Researcher: The binder, an antibody Fv, covers a helix and a nearby loop-and-helix stretch on an ANTAR domain-containing protein from Eubacteriales.

The target is: MNMTAEKAAYRILVASASDKMVSVLREVLTGPQYRDISCVFTMGDAKRMLVSQTYDILIINTPLKDDFGIQAAIDIAEQHETGILLLVKAEMYEQVSSQVEDYGIVTLARPTTRQDLYTSVKMLSAVQMKIKKLEKEMRRLKERLQEQQTIDRAKWVLVDQRKMSEPDAHRYIEKSAMDRCVRKIRIAEEILRDS

The starting design is: VH: QVQLQESGPGLVKPSETLSLTCTVSGGSISDNSWSWVRQPPGKGLEWIGYIDLGGKTFYNPSLKSRLTISVDMSKSQFSLTLSSATAADTAVYYCARMNESRYQPGIDYWGQGTLVTVSS VL: DIVMTQSPLSLPVTPGEPASISCRSSQSLDDEYLLPIRAWYLQKPGQSPQLLIYLASKRASGVPDRFSGSGSGTDFTLKISRVEAEDVGVYYCMQDLQGIITFGQGTRLEIK

Co-folded model of the target and the binder:
């Protein structure tokens, strides 16, 4: 087994009015899993990047010139699976935190300590990894459900158009899949196409 | 309570490597940053470096080329090596906790210190 | 490197009277992103340094309320409202802005 493979890096996008926030993050986040950081300077650019690529974490350093960043963060949280860390001035922290917490957005007052910044990103990253695993499993289950629905429709076509009993239609699909060394979904799709 | 104990040789020959270990008890080594500070006899405090929660090291620029700080989590220890020792490295060496949270940030717990003399 | 300059370097004080020590950094320690550490330490004779004040103005655990700190930007100050004999030692200011720590030269407080 090859034990030299590096731990996969989180894909981190930073939206900040300047690139100084990226410099701070590189000083604070030193593990190899945090090496992949991209920066944009507007919320508009952040939204474009999120459409073109998948990011695990979005860090928003408010305010930005085209958007203060709070409503944009809410919009992104509703549209994307990205974990969101929102940096706000200390005097706005309580108001903003209460406004966004129901959307799963983590807030952090700035200036902040190294430990708080590190811990916030680390905890958010861990939660995002668990969410991605659950979403992958949900997607697999949804695909299996859709597949079974397609197979059931194909059985109904065999019953209706070829005058098979339901047990015989069931067995026909199983036998055809076995004989051709393909999955039952392939047989079902062919049946539906020919109907 | 976090407690810190320096250990290592008290005498180092010139050009050899000065090596010290700090044993941490009463707290978790993985939850803190750890610092070394030294004090030449009769002089003020000089920060050497620290290692943060993520394993990143910060070194005094004047010592950086000779300096290594590391953590051994299994032994609850962190270590200092300073290569090519000279008489200017003679000092009391302190290990310390670097607290990076908002509650009492800074170097808040210090070891007793150990004198290291660099001499032939 | 940020240079920390203390004043005075020697401070003889009559017991019961106030004392004040100032520290000036070579540049402003205020920062938009990382909370700067402005701290004061006391090293009593024969002892390790101990934290007195953190974040410019907050007393560390167990520090008497006769010690207070203030300041921002380039200047911060330690005050002792009534000096006691146990306060003898060398006082150091310290900063940590971006992971490079520097101490002041020290102020020796002595009883006259």
């Amino acid at each position: 087994m090859n034990m030299t493979a590096e731990k996969a890096a989180y894909r981190i996008l930073v939206a900040s009015a300047s690139d100084k926030m990226v410099s701070v993050l590189r000083e604070v986040l030193t593990g190899p899993q945090y090496r992949d950081i991209s920066c944009v300077f507007t919320m508009g650019d952040a939204k474009r990047m999120l459409v073109s690529q998948t990011y695990d974490i979005l860090i928003i350093n408010t305010p930005l010139k085209d958007d203060f960043g709070i409503q944009a963060a809410i919009d992104i949280a509703e549209q994307h699976e990205t974990g969101i860390l929102l940096l706000v001035k200390a005097e706005m922290y309580e108001q903003v935190s209460s406004q966004v917490e129901d959307y799963g957005i983590v807030t952090l007052a700035r200036p902040t300590t190294r430990q708080d910044l590190y811990t916030s990103v680390k905890m958010l990253s861990a939660v995002q990894m668990k969410i991605k695993k659950l979403e992958k499993e949900m997607r697999r289950l949804k695909e299996r459900l859709q597949e079974q629905q397609t197979i059931d429709r194909a059985k109904w076509v065999l019953v209706d158009q070829r005058k098979m009993s339901e047990p015989d239609a069931h067995r026909y699909i199983e036998k055809s899949a076995m004989d051709r060394c393909v999955r039952k979904i392939r047989i079902a799709e062919e049946i539906l196409r020919d109907s | 309570q976090v407690q810190l104990q320096e250990s290592g040789p008290g005498l180092v020959k010139p050009s050899e490597t000065l090596s010290l270990t700090c044993t941490v008890s009463g707290g978790s080594i993985s939850d803190n940053s750890w610092s070394w500070v030294r004090q030449p006899p009769g002089k003020g405090l000089e920060w050497i470096g620290y290692i943060d929660l993520g394993g990143k090291t910060f070194y005094n620029p004047s010592l950086k080329s000779r300096l290594t700080i590391s953590v051994d989590m299994s032994k609850s220890q962190f270590s200092l090596t300073l290569s090519s020792a000279t008489a200017a490295d003679t000092a009391v060496y302190y290990c310390a906790r670097m607290n990076e949270s908002r509650y009492q940030p800074g170097i808040d717990y210090w070891g007793q210190g150990t004198l290291v003399t660099v001499s032939s | 490197d940020i240079v920390m300059t203390q004043s005075p370097l020697s401070l003889p004080v009559t017991p019961g009277e106030p004392a004040s020590i100032s520290c000036r950094s070579s540049q402003s320690l205020d920062d938009e992103y990382l909370l700067p550490i402005r701290a004061w330490y006391l090293q009593k004779p024969g002892q390790s340094p101990q934290l007195l004040i953190y974040l410019a103005s907050k007393r560390a655990s167990g520090v008497p309320d006769r010690f207070s700190g203030s300041g921002s930007g380039t200047d911060f100050t330690l005050k002792i409202s009534r000096v006691e004999a146990e306060d003898v030692g060398v006082y150091y200011c310290m900063q940590d802005l971006q992971g490079i720590i520097t101490f002041g030269q020290g102020t020796r407080l002595e009883i006259k």

Modeller: Every structure and outcome here is computed, not measured. Numbering runs sequentially along each chain, and residues without a heavy-chain or light-chain label are the target's.

Researcher: The first candidate has glutamine in place of heavy-chain Gly55, which grazes Thr30, and tyrosine in place of light-chain Leu35, which rests against Pro111 and pairs backbones with Thr112. Is association predicted to be disrupted?

Modeller: Yes, severely. No reliable complex emerges. Either larger side chain might crowd the interface.

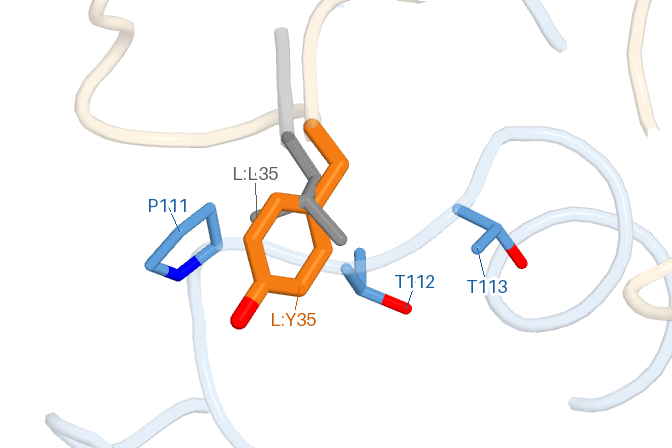
Tyrosine in place of light-chain Leu35 near Pro111, Thr112 and Thr113, with the old side chain gray, the new orange and the target blue. The close-ups each come from a single predicted structure, whose polar contacts are dashed; the text counts only contacts that most of the models share.

Researcher: Take aspartate in place of heavy-chain Glu100, which salt-bridges Arg114, and threonine in place of heavy-chain Arg102, which salt-bridges Asp116. Is that deleterious to predicted binding?

Modeller: No, it is about neutral, so the incumbent stays. Both bridges go, but the threonine hydrogen-bonds to Asp116 and contacts Thr113, which may compensate.

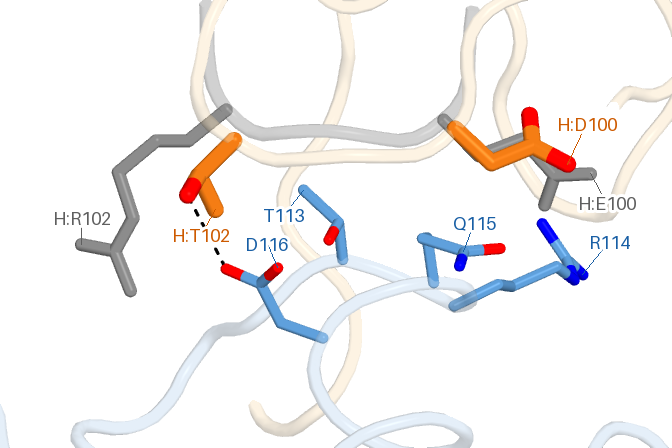
Aspartate and threonine in place of heavy-chain Glu100 and Arg102, near Arg114 and Asp116.

Researcher: Consider alanine in place of heavy-chain Gly55 and histidine in place of light-chain Tyr33. That tyrosine contacts Lys20, Met21, Val24 and Arg110, hydrogen-bonds to Asn61 and pairs backbones with Thr112. A predicted upgrade?

Modeller: No, a downgrade, without a dependable pose. Histidine may be too polar for Met21 and Val24, or the heavy-chain loop may need glycine's flexibility.

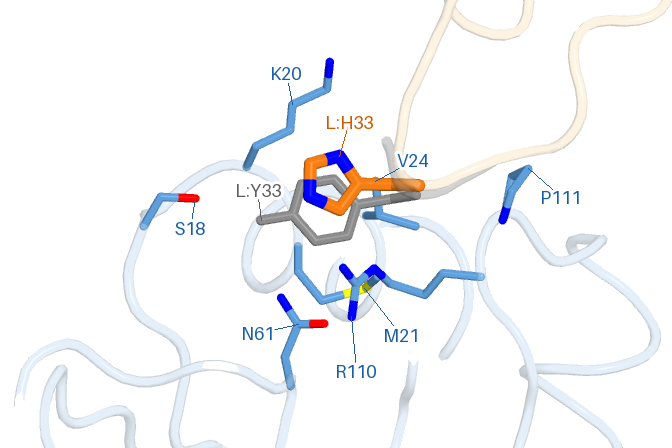
Histidine in place of light-chain Tyr33, near Met21, Val24 and Arg110.

Researcher: Now tyrosine in place of heavy-chain Ser101, whose backbone bonds to Gln115, and aspartate in place of light-chain Glu32, which salt-bridges Arg110. Better, worse or tie in the prediction?

Modeller: Tie, so neither is kept. The tyrosine lies against Gln115, while the shorter acid hardly reaches Arg110. That bridge seems dispensable.

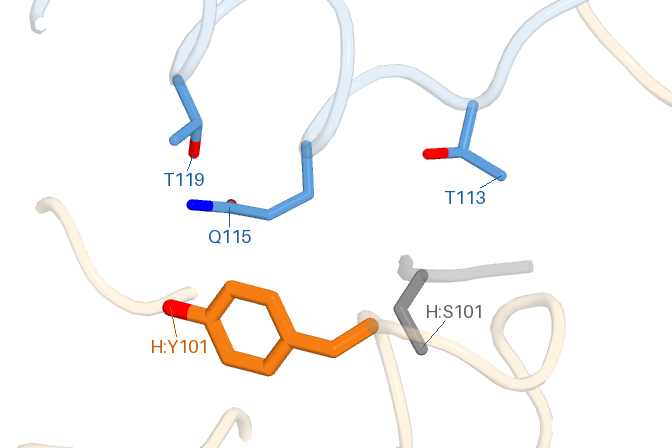
Tyrosine in place of heavy-chain Ser101, near Gln115.

Researcher: What about asparagine in place of light-chain Leu35, beside Pro111 and Thr112, and serine in place of light-chain Gln98, which brushes Glu27? Is modelled association disrupted?

Modeller: Yes, badly, leaving no trustworthy pose. I suspect the loss of leucine's hydrophobic contact, though the serine could contribute.

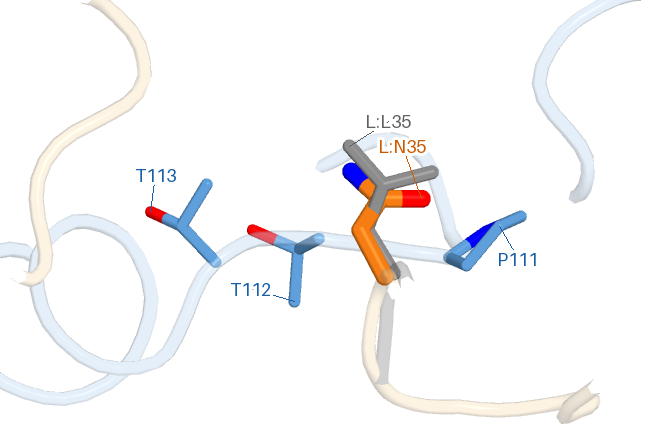
Asparagine in place of light-chain Leu35, near Pro111 and Thr112.

Researcher: Is valine in place of light-chain Tyr33, whose contacts stretch from Val24 to Asn61 and Arg110, expected to be deleterious to binding?

Modeller: No; it is advantageous, and becomes the incumbent. Valine keeps Lys20, Met21, Val24 and the Thr112 pairing, giving up Asn61 and Arg110. Light-chain Glu32 loses its salt bridge, but light-chain Leu35 reaches Thr113 and light-chain Gln98 makes a backbone bond with Arg114. A compact hydrophobic group probably lets the loops settle better.

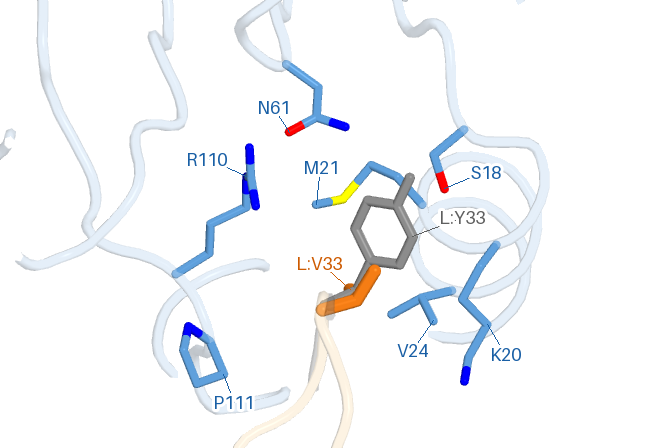
Valine in place of light-chain Tyr33, near Lys20, Met21 and Val24.

Researcher: Next is serine in place of heavy-chain Arg102, now bonded to Asp116 and the Pro111 backbone, and tyrosine in place of light-chain Val33, which sits against Lys20, Met21 and Val24. Is that a computed upgrade?

Modeller: No, a downgrade. Serine scarcely touches Asp116. Tyrosine recovers Asn61 and Arg110, but the contacts gained with valine disappear. Both changes plausibly cost something.

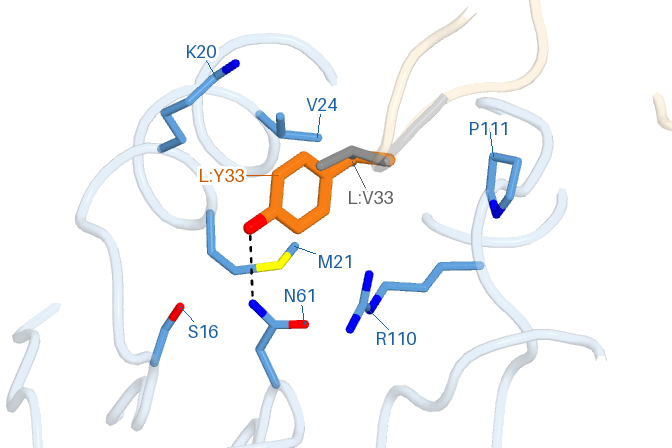
Tyrosine in place of light-chain Val33, near Met21, Asn61 and Arg110.

Researcher: Tag the prediction for arginine in place of light-chain Val33, on that same patch, and methionine in place of light-chain Leu97, which skims Arg114.

Modeller: Much worse. Arginine retains valine's contacts and bonds to the Lys20 backbone, but light-chain Asp31 loses its bridge to Lys20, and methionine finds no stable partner. Positive charge beside that lysine may be unwelcome.

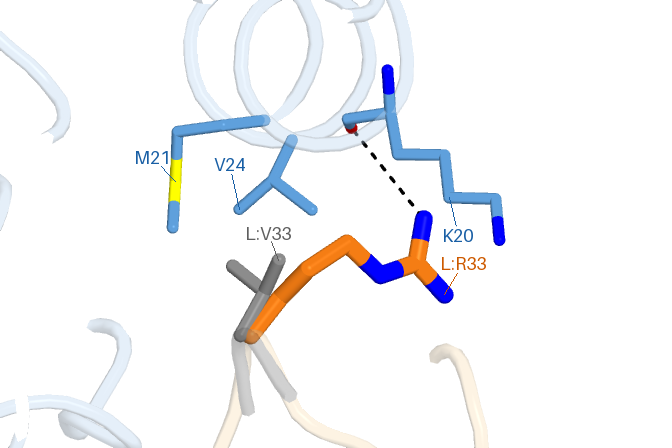
Arginine in place of light-chain Val33, near Lys20, Met21 and Val24.

Researcher: Take glutamine in place of heavy-chain Glu100 and asparagine in place of light-chain Gln98, which have backbone bonds to Thr113 and Arg114 respectively. Do they disrupt predicted association?

Modeller: No, association is promoted, and both carry forward. Those bonds persist, the new glutamine adds a backbone bond and contact with Gln115, and heavy-chain Leu53 gains contact with Tyr118. The glutamate had already lost its salt bridge, so a neutral amide may fit better, though neither change is isolated.

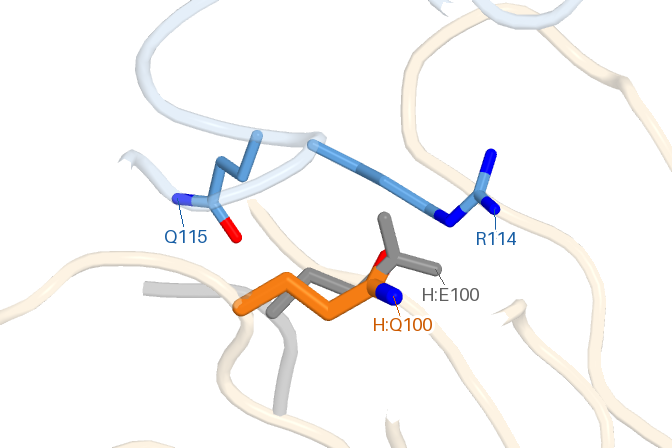
Glutamine in place of heavy-chain Glu100, near Arg114 and Gln115.

Researcher: Suppose we have isoleucine in place of heavy-chain Leu53, which lies against Gln115 and Tyr118, and tyrosine in place of light-chain Val33, beside Met21 and Val24. Deleterious in the model?

Modeller: Yes, deleterious. Isoleucine keeps both partners, while tyrosine trades Val24 for Asn61 and Arg110, and heavy-chain Ser101 loses its Gln115 bond. The earlier comparison with valine makes tyrosine the likelier cause.

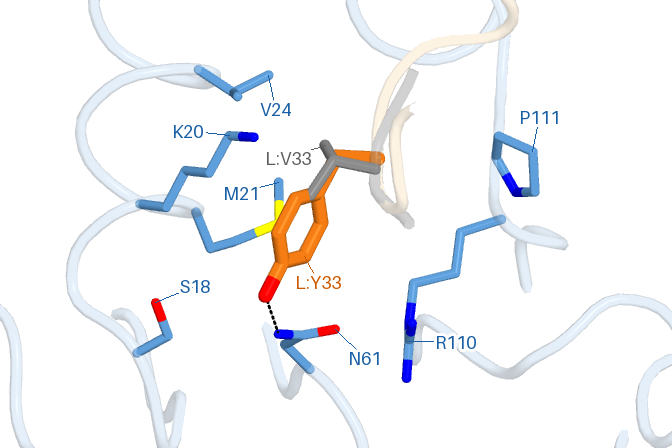
Tyrosine in place of light-chain Val33, near Val24, Asn61 and Arg110.

Researcher: Is tyrosine in place of heavy-chain Gln100, backbone-bonded to Thr113 and Gln115, with leucine in place of heavy-chain Arg102, salt-bridged to Asp116, an expected upgrade?

Modeller: No, a large downgrade. Tyrosine keeps the backbone bonds and meets Arg114, but leucine offers Asp116 neither charge nor a side-chain hydrogen bond. That loss probably matters, and the ring's bulk may too.

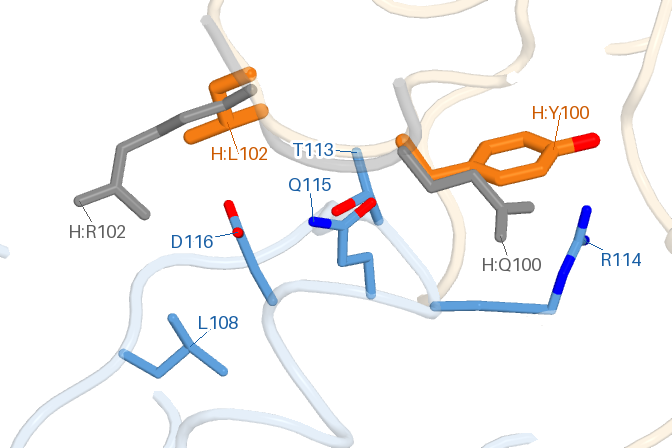
Tyrosine and leucine in place of heavy-chain Gln100 and Arg102, near Arg114 and Asp116.

Researcher: Now glutamine in place of heavy-chain Asp52, currently without a lasting contact, and tyrosine in place of heavy-chain Gly54, which grazes Thr30 and Tyr118. Which tag does the prediction give?

Modeller: Better, and both join the incumbent. Tyrosine contacts Glu27, Val28, Arg114 and Tyr118, hydrogen-bonds to Glu27 and makes a backbone bond with Thr30. The glutamine only brushes Arg114. The ring filling vacant space is the likely reason, although the changes come together.

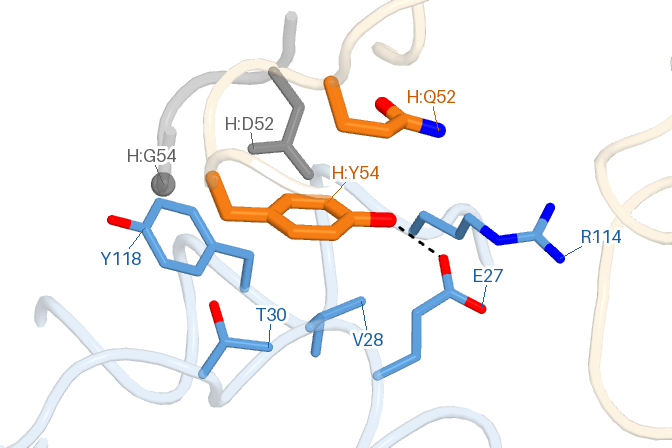
Tyrosine and glutamine in place of heavy-chain Gly54 and Asp52, near Glu27, Val28, Arg114 and Tyr118.

Researcher: Consider leucine in place of light-chain Asp31, which salt-bridges Lys20, and alanine in place of light-chain Leu35, which covers Pro111 through Thr113. Is computed association disrupted?

Modeller: Yes, heavily, and no credible pose remains. Removing a charge pair and a hydrophobic contact together may unseat this loop.

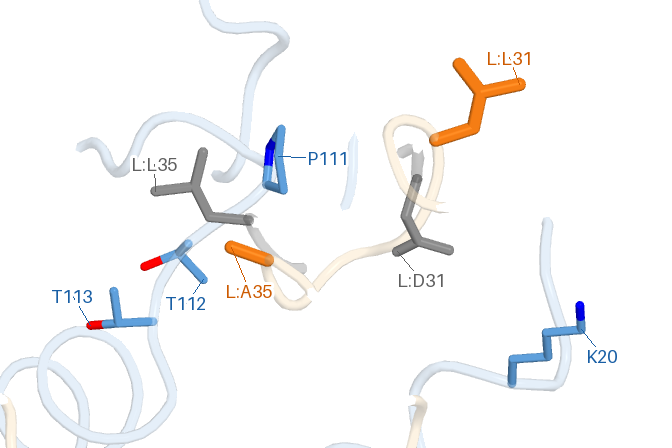
Leucine and alanine in place of light-chain Asp31 and Leu35, near Lys20, Pro111 and Thr112.

Researcher: And serine in place of heavy-chain Arg102, the partner of Asp116, with phenylalanine in place of light-chain Leu35, along Pro111 through Thr113? Deleterious to predicted binding?

Modeller: Yes. Serine hardly reaches Asp116. Phenylalanine keeps Pro111 and the Thr112 backbone pairing but loses the other contacts, and heavy-chain Tyr54 loses Glu27. Hydrophobicity without leucine's shape may be insufficient.

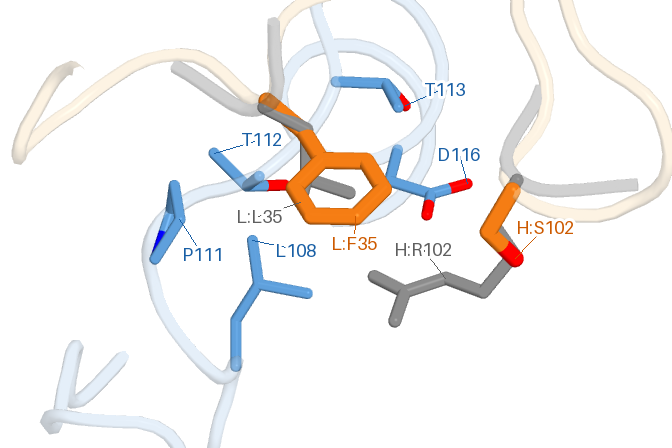
Phenylalanine and serine in place of light-chain Leu35 and heavy-chain Arg102, near Pro111 and Asp116.

Researcher: Take histidine in place of heavy-chain Tyr54, which spans Glu27 to Tyr118, and phenylalanine in place of light-chain Leu34, which touches Val24 and Arg114. A modelled upgrade?

Modeller: No, a steep downgrade. Phenylalanine adds Thr112, Thr113 and Leu117, but histidine retains only Tyr118. Losing tyrosine's reach probably outweighs those additions, which might themselves mean crowding.

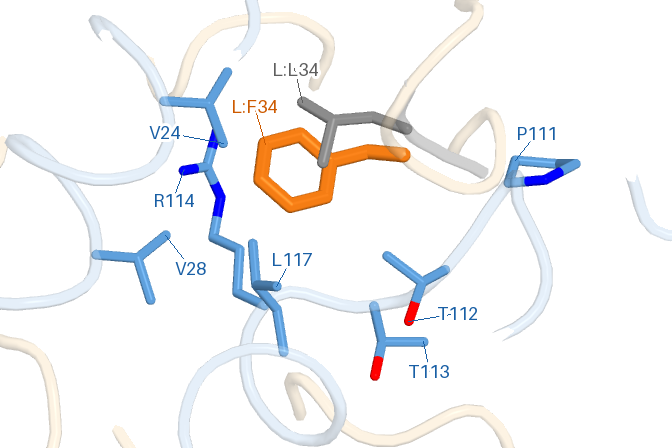
Phenylalanine in place of light-chain Leu34, near Val24, Arg114 and Leu117.

Researcher: Which design is best overall?

Modeller: The one with heavy-chain Gln52, Tyr54 and Gln100 and light-chain Val33 and Asn98. It is predicted to bind far better than the start, with a confidently modelled interface.

Its sequence is: VH: QVQLQESGPGLVKPSETLSLTCTVSGGSISDNSWSWVRQPPGKGLEWIGYIQLYGKTFYNPSLKSRLTISVDMSKSQFSLTLSSATAADTAVYYCARMNQSRYQPGIDYWGQGTLVTVSS VL: DIVMTQSPLSLPVTPGEPASISCRSSQSLDDEVLLPIRAWYLQKPGQSPQLLIYLASKRASGVPDRFSGSGSGTDFTLKISRVEAEDVGVYYCMQDLNGIITFGQGTRLEIK

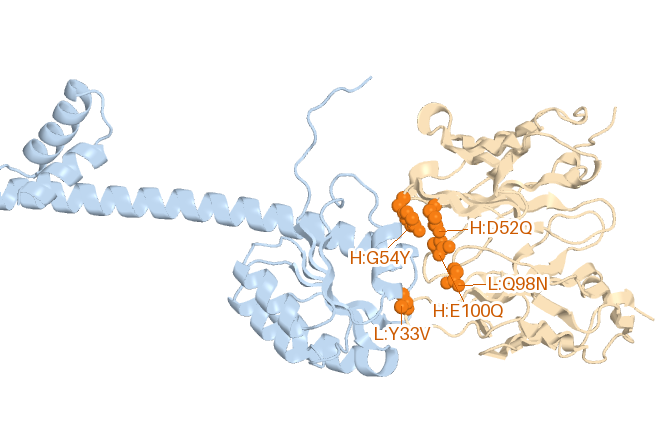
The whole final complex, with the target pale blue, the binder pale orange and side chains that differ from the start as orange spheres.

Researcher: What does this target want from a binder?

Modeller: The predictions favor compact hydrophobic residues in the first light-chain loop: Val33 against the target's Met21 and Val24, and Leu35 along its Pro111 through Thr113, both pairing backbones with its Thr112. They favor heavy-chain Tyr54 reaching between Glu27 and Tyr118, and neutral amides at heavy-chain 52 and 100 and light-chain 98. Lys20 suits an acid at light-chain 31, and Asp116 suits arginine, or perhaps threonine, at heavy-chain 102.

They disfavor rings or positive charge at light-chain 33, replacing light-chain Leu35 or heavy-chain Gly55, and leaving Asp116 without a polar partner. Only the valine is isolated, so the other preferences are inferences from paired changes.